# Designing a minibinder for a Cmr5 protein

The target is a CRISPR-associated protein of the Cmr5 family from Methanococcus voltae.

Target sequence: MSKKQVESYIPIALNVIKECKECDKVGDKGLWKNDTEIRKEVSGYLASYGPAIIQSGLIPAVVFYEGKDEKKIVNDLILEVIGKTDDEDLLEYTCNNEEESKEKIMDAIIALKLALRTFKIEEK

Starting binder sequence: MSSDEEELRKRLKKNLKKILKAIALIVAEIEEQLEEEDEDEESIEEIMLKIVQILVRALLEAINQ

Co-folded model of the target and the binder:
Amino acid sequence: MSKKQVESYIPIALNVIKECKECDKVGDKGLWKNDTEIRKEVSGYLASYGPAIIQSGLIPAVVFYEGKDEKKIVNDLILEVIGKTDDEDLLEYTCNNEEESKEKIMDAIIALKLALRTFKIEEK
Amino acid sequence: MSSDEEELRKRLKKNLKKILKAIALIVAEIEEQLEEEDEDEESIEEIMLKIVQILVRALLEAINQ
């Protein structure tokens, strides 16, 4: 973990989360449940991501999160925070740059978790 | 070493991302079916992550020989 990198990612994470509200992905399949609340499923999957990387490794965790729609949203958020191009998804980025990408992905996850706490999360 | 083995390794490396995406989709489908049987969702998720780990490690080892 790089403290400086996490701190630089926090404003980016805040903007990414806010911009998702203006996306077509509001509702059951997006980050936002409604105009005021973040979906609890996505929030939960983000919280579980760090432990998944520690337990099973970076590439396995990214692969696992790519299969379900709710988990794939988390992969997309991470990639947006890191700032990689539209031509590369998180799995491609990770496979091409395993060592370099790990620190960035973990720091982006931390920044997203911290940023998400500033928004209201769906109770039930 | 064998030129056939080198060619196979190159093909696996070239298609690595496709194979990993296929693993992701297959595992997600299996997880969904198991969870429909009213099994413990948290336990199933942990098992499926372990299966992904095993498959991914095996694939990467085959490529890096």
């Amino acid at each position: 973990m790089s403290k400086k990198q996490v701190e630089s990612y926090i404003p980016i994470a805040l903007n990414v989360i806010k911009e998702c509200k203006e996306c077509d992905k509001v509702g059951d399949k997006g980050l936002w449940k409604n105009d005021t609340e973040i979906r609890k499923e996505v929030s939960g999957y983000l919280a579980s991501y760090g432990p998944a990387i520690i337990q099973s490794g970076l590439i396995p965790a990214v692969v696992f999160y790519e299969g379900k729609d709710e988990k794939k949203i988390v992969n997309d958020l991470i990639l947006e925070v890191i700032g990689k191009t539209d031509d590369e998804d998180l799995l491609e980025y990770t496979c091409n740059n395993e060592e370099e990408s790990k620190e960035k992905i973990m720091d982006a996850i931390i920044a997203l978790k911290l940023a998400l706490r500033t928004f209201k999360i769906e109770e039930k | 070493m064998s030129s056939d083995e080198e060619e196979l390794r190159k093909r696996l490396k070239k298609n690595l991302k496709k194979i990993l995406k296929a693993i992701a989709l297959i595992v997600a489908e299996i997880e969904e079916q198991l969870e429909e049987e009213d099994e413990d969702e948290e336990s199933i998720e942990e098992i499926m992550l372990k299966i992904v780990q095993i498959l991914v490690r095996a694939l990467l080892e085959a490529i890096n020989q």

Nothing here has been tested at the bench: every structure and every effect on binding is a model's prediction.

## Around the target's Val63 and Phe64

We begin with M48L, in the binder's second helix, and predicted binding improves over the starting design. Methionine here lies against the target's Phe64, and so does leucine. What changes is the fit farther away, where binder Ile23 now meets target Val63 and binder Ala28 reaches target Lys68. Leucine is branched and less flexible than methionine, so it may help the helices settle against this surface. We keep the mutation, and this mutant becomes the baseline, the design we build on and compare with.

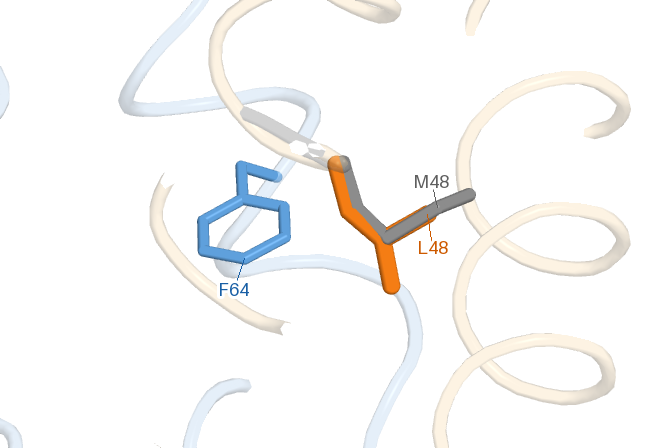
M48L beside target Phe64, with the old side chain in gray, the new one in orange and the target's residues in blue. These views use one predicted model apiece and draw its polar contacts as dashes; a bond that most other predictions lack is treated as absent in the text.

Over in the first helix, A24G reduces predicted binding. The binder's Ala24 sets its methyl group against target Val63 and Glu66, whereas glycine only grazes Val63 and Gly67. The salt bridge from binder Lys17 to target Glu92 also disappears. Even a methyl group can be useful packing, and glycine makes a helix more flexible, so both effects may contribute. Alanine stays.

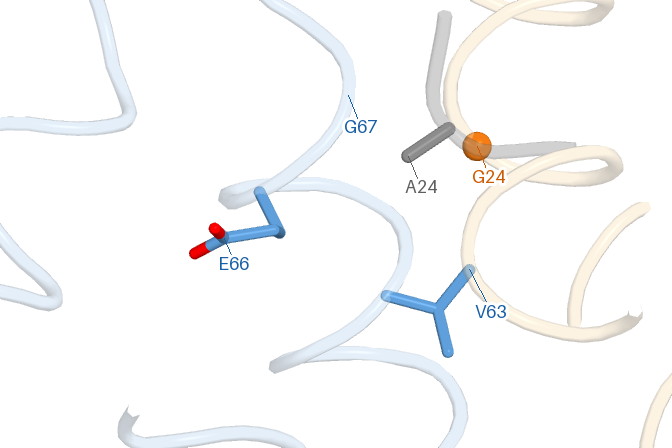
A24G with target Val63, Glu66 and Gly67.

With V52T, back in the second helix, predicted binding is essentially unchanged. The binder's valine rests on target Pro60 and Val63, and threonine holds on to both while also touching Phe64. The two side chains have nearly the same branched shape, which probably explains why swapping a methyl for a hydroxyl is tolerated. Like any mutation that brings no gain, it is set aside.

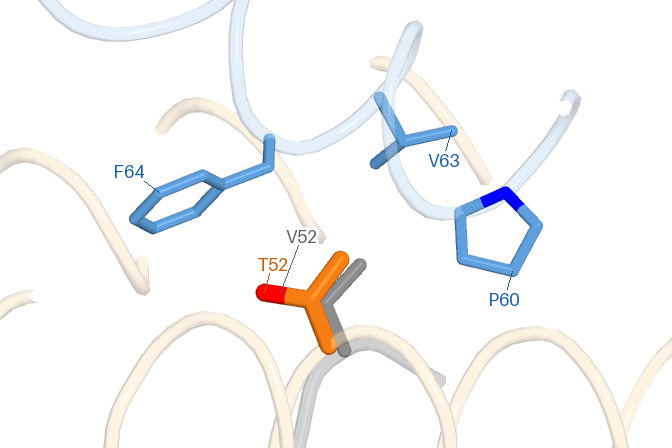
V52T with target Pro60, Val63 and Phe64.

## Along the target's Gly67, Lys68 and Lys71

What about A28G, in the first helix? Predicted binding stays about the same. The binder's alanine sits against the target's loop residues Gly67 and Lys68, and glycine hardly reaches them. Elsewhere, binder Glu32 comes close to the like charges of target Asp69 and Glu70, the Lys17 salt bridge is lost, and binder Val56 slips off target Val63. These changes sound unfavorable, yet they don't show in the outcome. The methyl group seems to matter less here than at binder position 24.

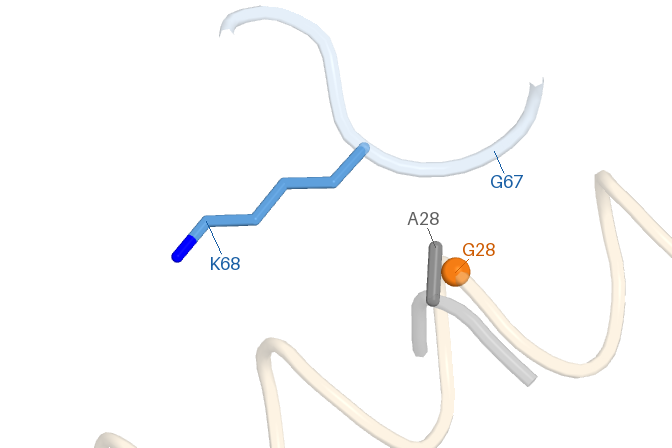
A28G with target Gly67 and Lys68.

The E45A mutant also leaves predicted binding unchanged. Glu45, in the binder's second helix, makes a hydrogen bond to target Tyr45 and a salt bridge to target Lys71, and it leans on Phe64. Alanine retains only the Phe64 contact. Why might that cost so little? Polar groups pay to shed water when they pair up, so their net contribution can be small.

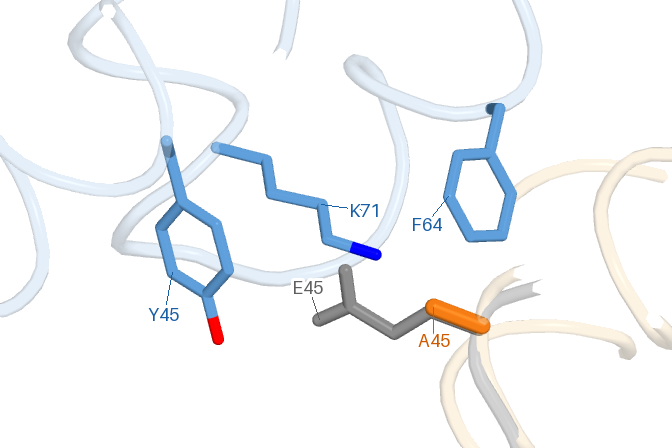
E45A with target Tyr45, Phe64 and Lys71.

## The second helix and the target's Pro60

Next is V56A, and predicted binding is sharply reduced. The binder's Val56 nestles against target Ile59, Pro60 and Val63, a hydrophobic patch. Alanine just brushes Pro60, and binder Ile23 loses its hold on Val63 as well. The likely reading is that valine's branches fill a space that a lone methyl cannot, and that nearby packing depends on that fit. We stay with valine.

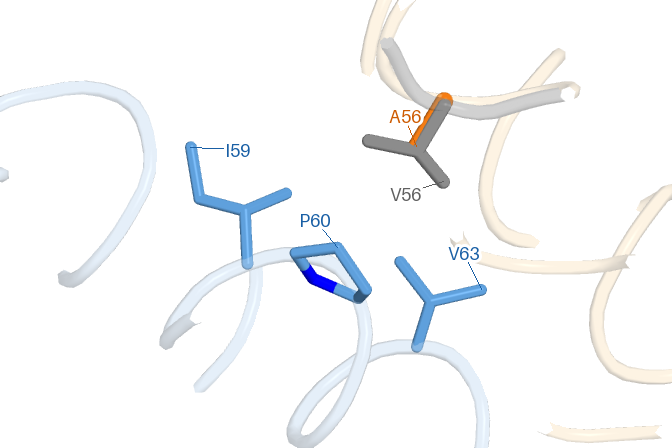
V56A with target Ile59, Pro60 and Val63.

One residue along, R57N makes no appreciable difference to predicted binding. The binder's arginine has no lasting contact with the target, and asparagine only skims Pro60. Binder Val52 picks up a contact with target Phe64, with no evident benefit. Neither the length nor the charge of arginine appears necessary here.

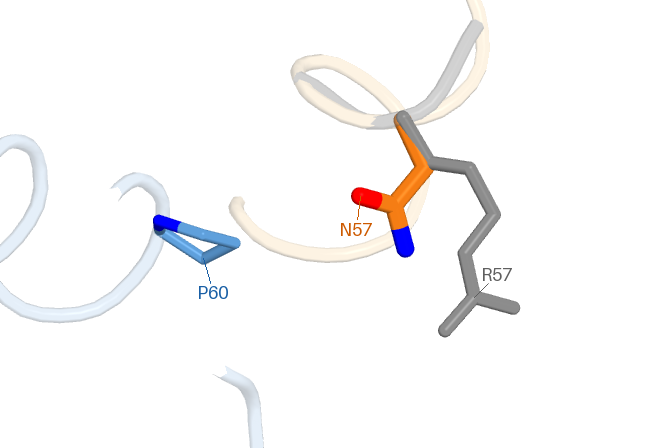
R57N near target Pro60.

Predicted binding is likewise unchanged for E46Q, earlier in the same helix. Neither glutamate nor glutamine engages the target consistently. The mutation removes a negative charge while keeping size and polarity, a modest change for a side chain with no partner across the interface.

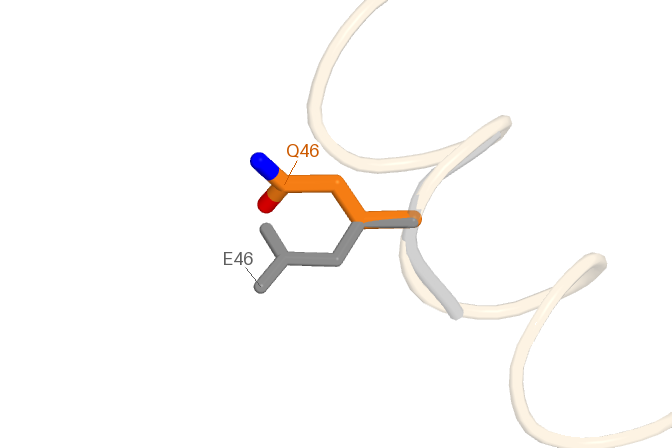
E46Q, with no target residue close enough to be drawn.

## Across the binding face of both helices

We return to binder position 28 with A28W, which greatly reduces predicted binding. Alanine touches target Gly67 and Lys68. Tryptophan keeps those, extends to Phe64 and Lys71, and makes a hydrogen bond to the backbone of Phe64. Meanwhile, binder Ile23 comes away from target Val63. Since glycine is tolerated here and tryptophan is not, the problem is probably bulk: the large ring may disturb how the first helix sits. So a side chain can gain contacts while the design as a whole loses ground.

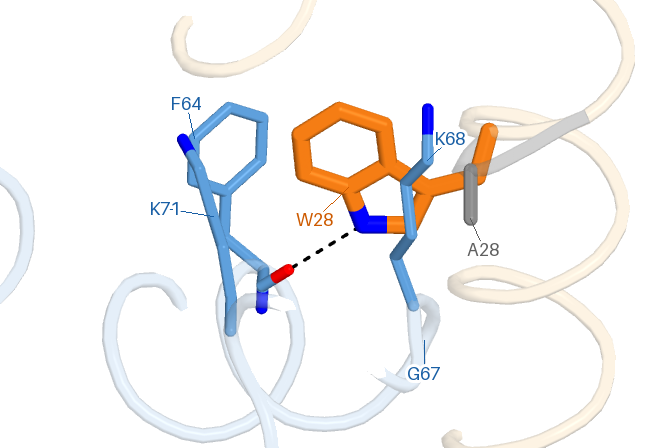
A28W with target Phe64, Gly67, Lys68 and Lys71.

For L16F, earlier in the first helix, predicted binding holds level. The binder's leucine makes no stable contact with the target, while phenylalanine reaches Cys95. Binder Lys21 takes over from Lys17 in the salt bridge to target Glu92, and binder Val56 loses contact with target Val63. There seems to be room for an aromatic ring at this edge, but no net reward for it.

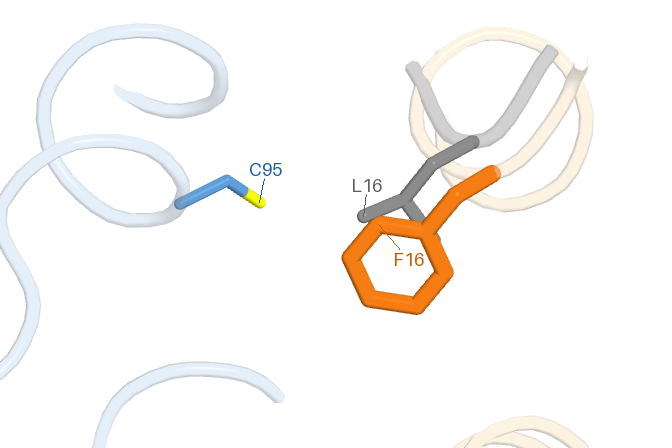
L16F beside target Cys95.

Now take L49N, in the second helix, where predicted binding is heavily reduced. The binder's Leu49 spans target Ala52, Ser56 and Phe64. Asparagine still touches Phe64 and forms a hydrogen bond to Ser56, but it gives up the close packing against Ala52 and Ser56. Binder Gln53 also leaves target Pro60, while binder Val52 gains Phe64 and Lys21 again replaces Lys17 at target Glu92. An amide is costly to bury, and the hydrogen bond apparently cannot make up for the lost hydrophobic fit. Leucine remains in the baseline.

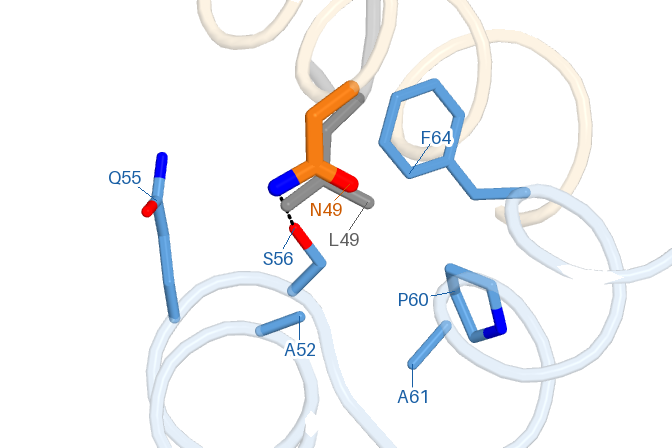
L49N among target Ala52, Gln55, Ser56, Pro60, Ala61 and Phe64.

The L25M mutation, in the first helix, has no real effect on predicted binding. Leucine makes only glancing contact with target Gly67, and the same is true of methionine. One hydrophobic side chain replaces another of similar size, at a position that probably contributes little to the interface.

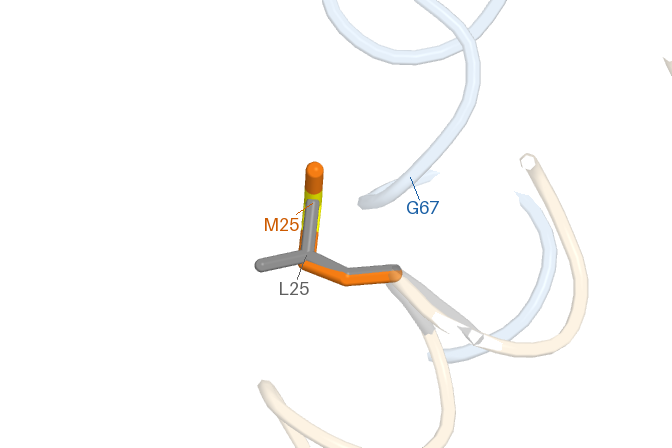
L25M near target Gly67.

With Q53Y, in the second helix, predicted binding is again unchanged. Glutamine and tyrosine both lie against target Ser56 and Pro60. We see familiar shifts elsewhere, as binder Val52 gains target Phe64 and the Glu92 salt bridge passes from binder Lys17 to Lys21. Notice that these same shifts accompany the large loss in L49N, so on their own they tell us little. Position 53 appears open enough to accept a ring.

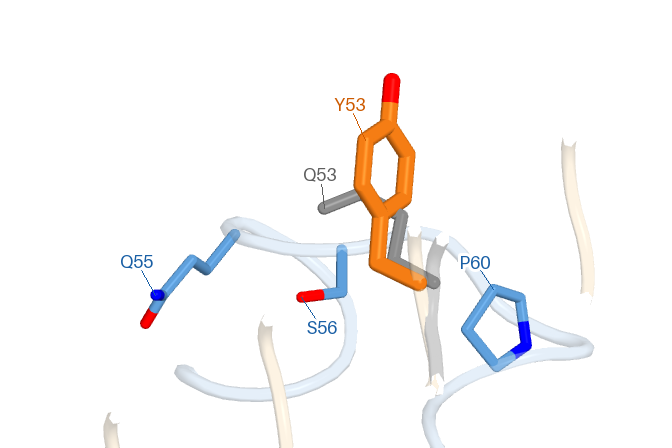
Q53Y with target Gln55, Ser56 and Pro60.

## The binder's N-terminus, connecting loop and second helix

Near the start of the first helix, D4S leaves predicted binding where it was. Neither the binder's aspartate nor the serine that replaces it has a persistent contact with the target, so the lost charge plausibly has little to act on.

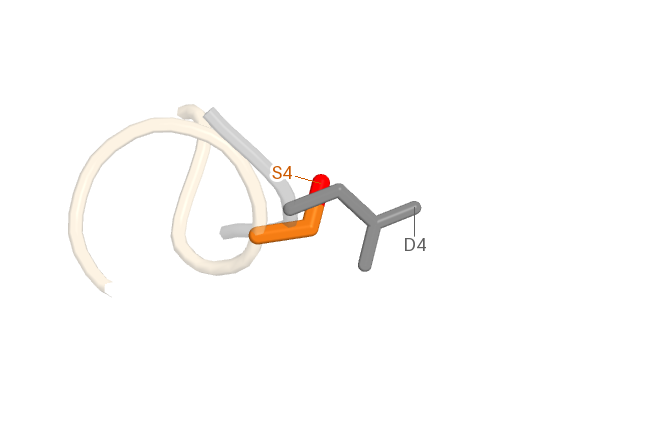
D4S, with no target residue near enough to be shown.

Then comes D38G, in the loop joining the binder's helices, and predicted binding is improved. Neither aspartate nor glycine makes regular contact with the target. Binder Val52 gains target Phe64, but it does that in R57N and Q53Y without any improvement, so the contacts don't explain the result. Glycine may ease the turn between the helices, or removing a charge may relieve repulsion in this very acidic loop. We carry D38G forward, together with M48L, as the new baseline.

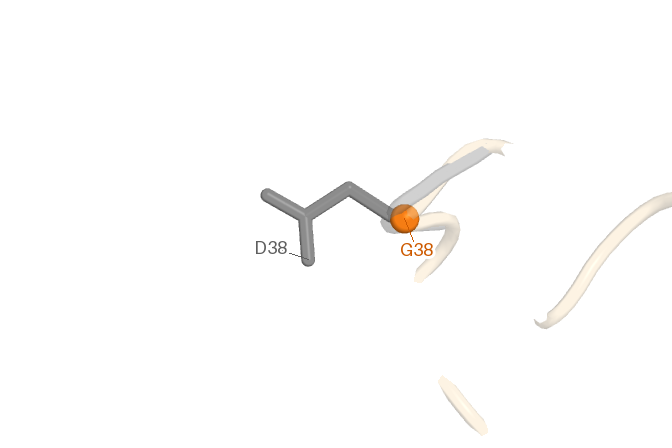
D38G, with no target residue within drawing range.

Against this baseline, V56M reduces predicted binding by a wide margin. The binder's valine contacts target Ile59, Pro60 and Val63. Methionine keeps Ile59 and Pro60 but misses Val63, and binder Val52 loses target Phe64. Both contacts are also absent in designs that fare much better, so their loss is unlikely to be the whole story. With the smaller alanine and the longer methionine each doing poorly, the site appears to need valine's compact, branched shape as well as its hydrophobicity.

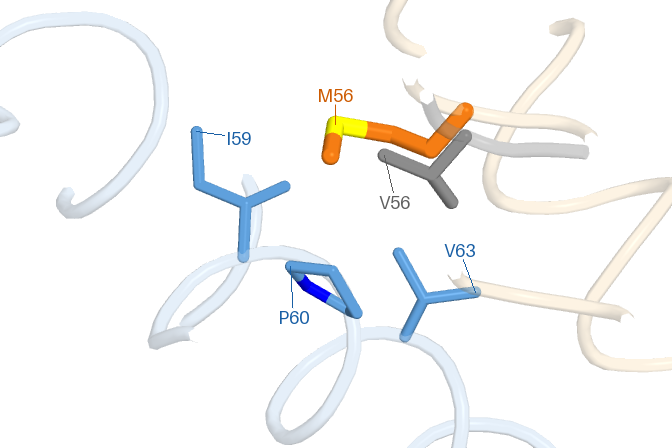
V56M with target Ile59, Pro60 and Val63.

## The resulting design

The best design overall carries M48L and D38G. Its predicted binding is improved over the starting design, and its interface is modelled with confidence.

Final binder sequence: MSSDEEELRKRLKKNLKKILKAIALIVAEIEEQLEEEGEDEESIEEILLKIVQILVRALLEAINQ

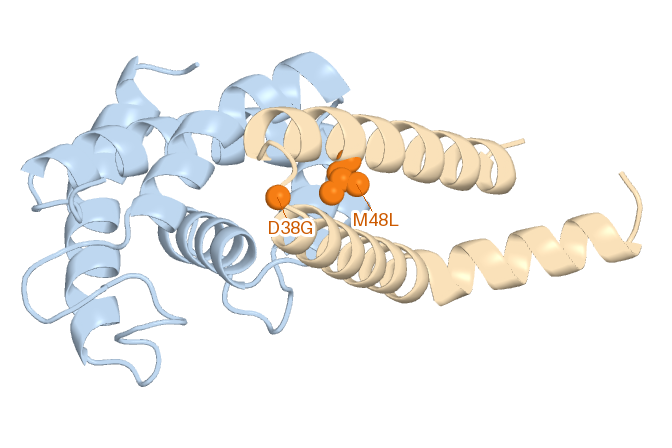
The whole final complex, with the target in pale blue, the binder in pale orange and the changes from the start, M48L and D38G, as orange spheres.

## What this target wants from a binder

The predictions favor a closely fitted hydrophobic face against the target's Ile59, Pro60, Val63 and Phe64. The clearest preferences on the binder are for compact, branched valine at position 56 and nonpolar leucine at 49. Leucine is also favored over methionine at 48, and alanine over glycine at 24. Position 52 accepts the similar shapes of valine and threonine, while position 28 favors staying small. Binder Leu20, Ile23 and Val27 complete this face, although no mutation tests them.

The edges look more forgiving. Binder Lys17 and Lys21 pair with target Glu92 and Asp89, and binder Glu31, Glu35 and Glu45 pair with the target's Lys68 or Lys71. The bridges made by Lys17 and Glu45, however, can go without a predicted cost. Positions 16, 25, 53 and 57 tolerate the substitutions tried, and away from the interface, glycine is favored over aspartate at loop position 38.

The changes the predictions warn against are shrinking or lengthening Val56, putting a polar amide in place of Leu49, removing the methyl group of Ala24 and crowding position 28 with a large ring. On this target, they favor side chains that fit the hydrophobic center over ones that simply add a hydrogen bond or reach more residues.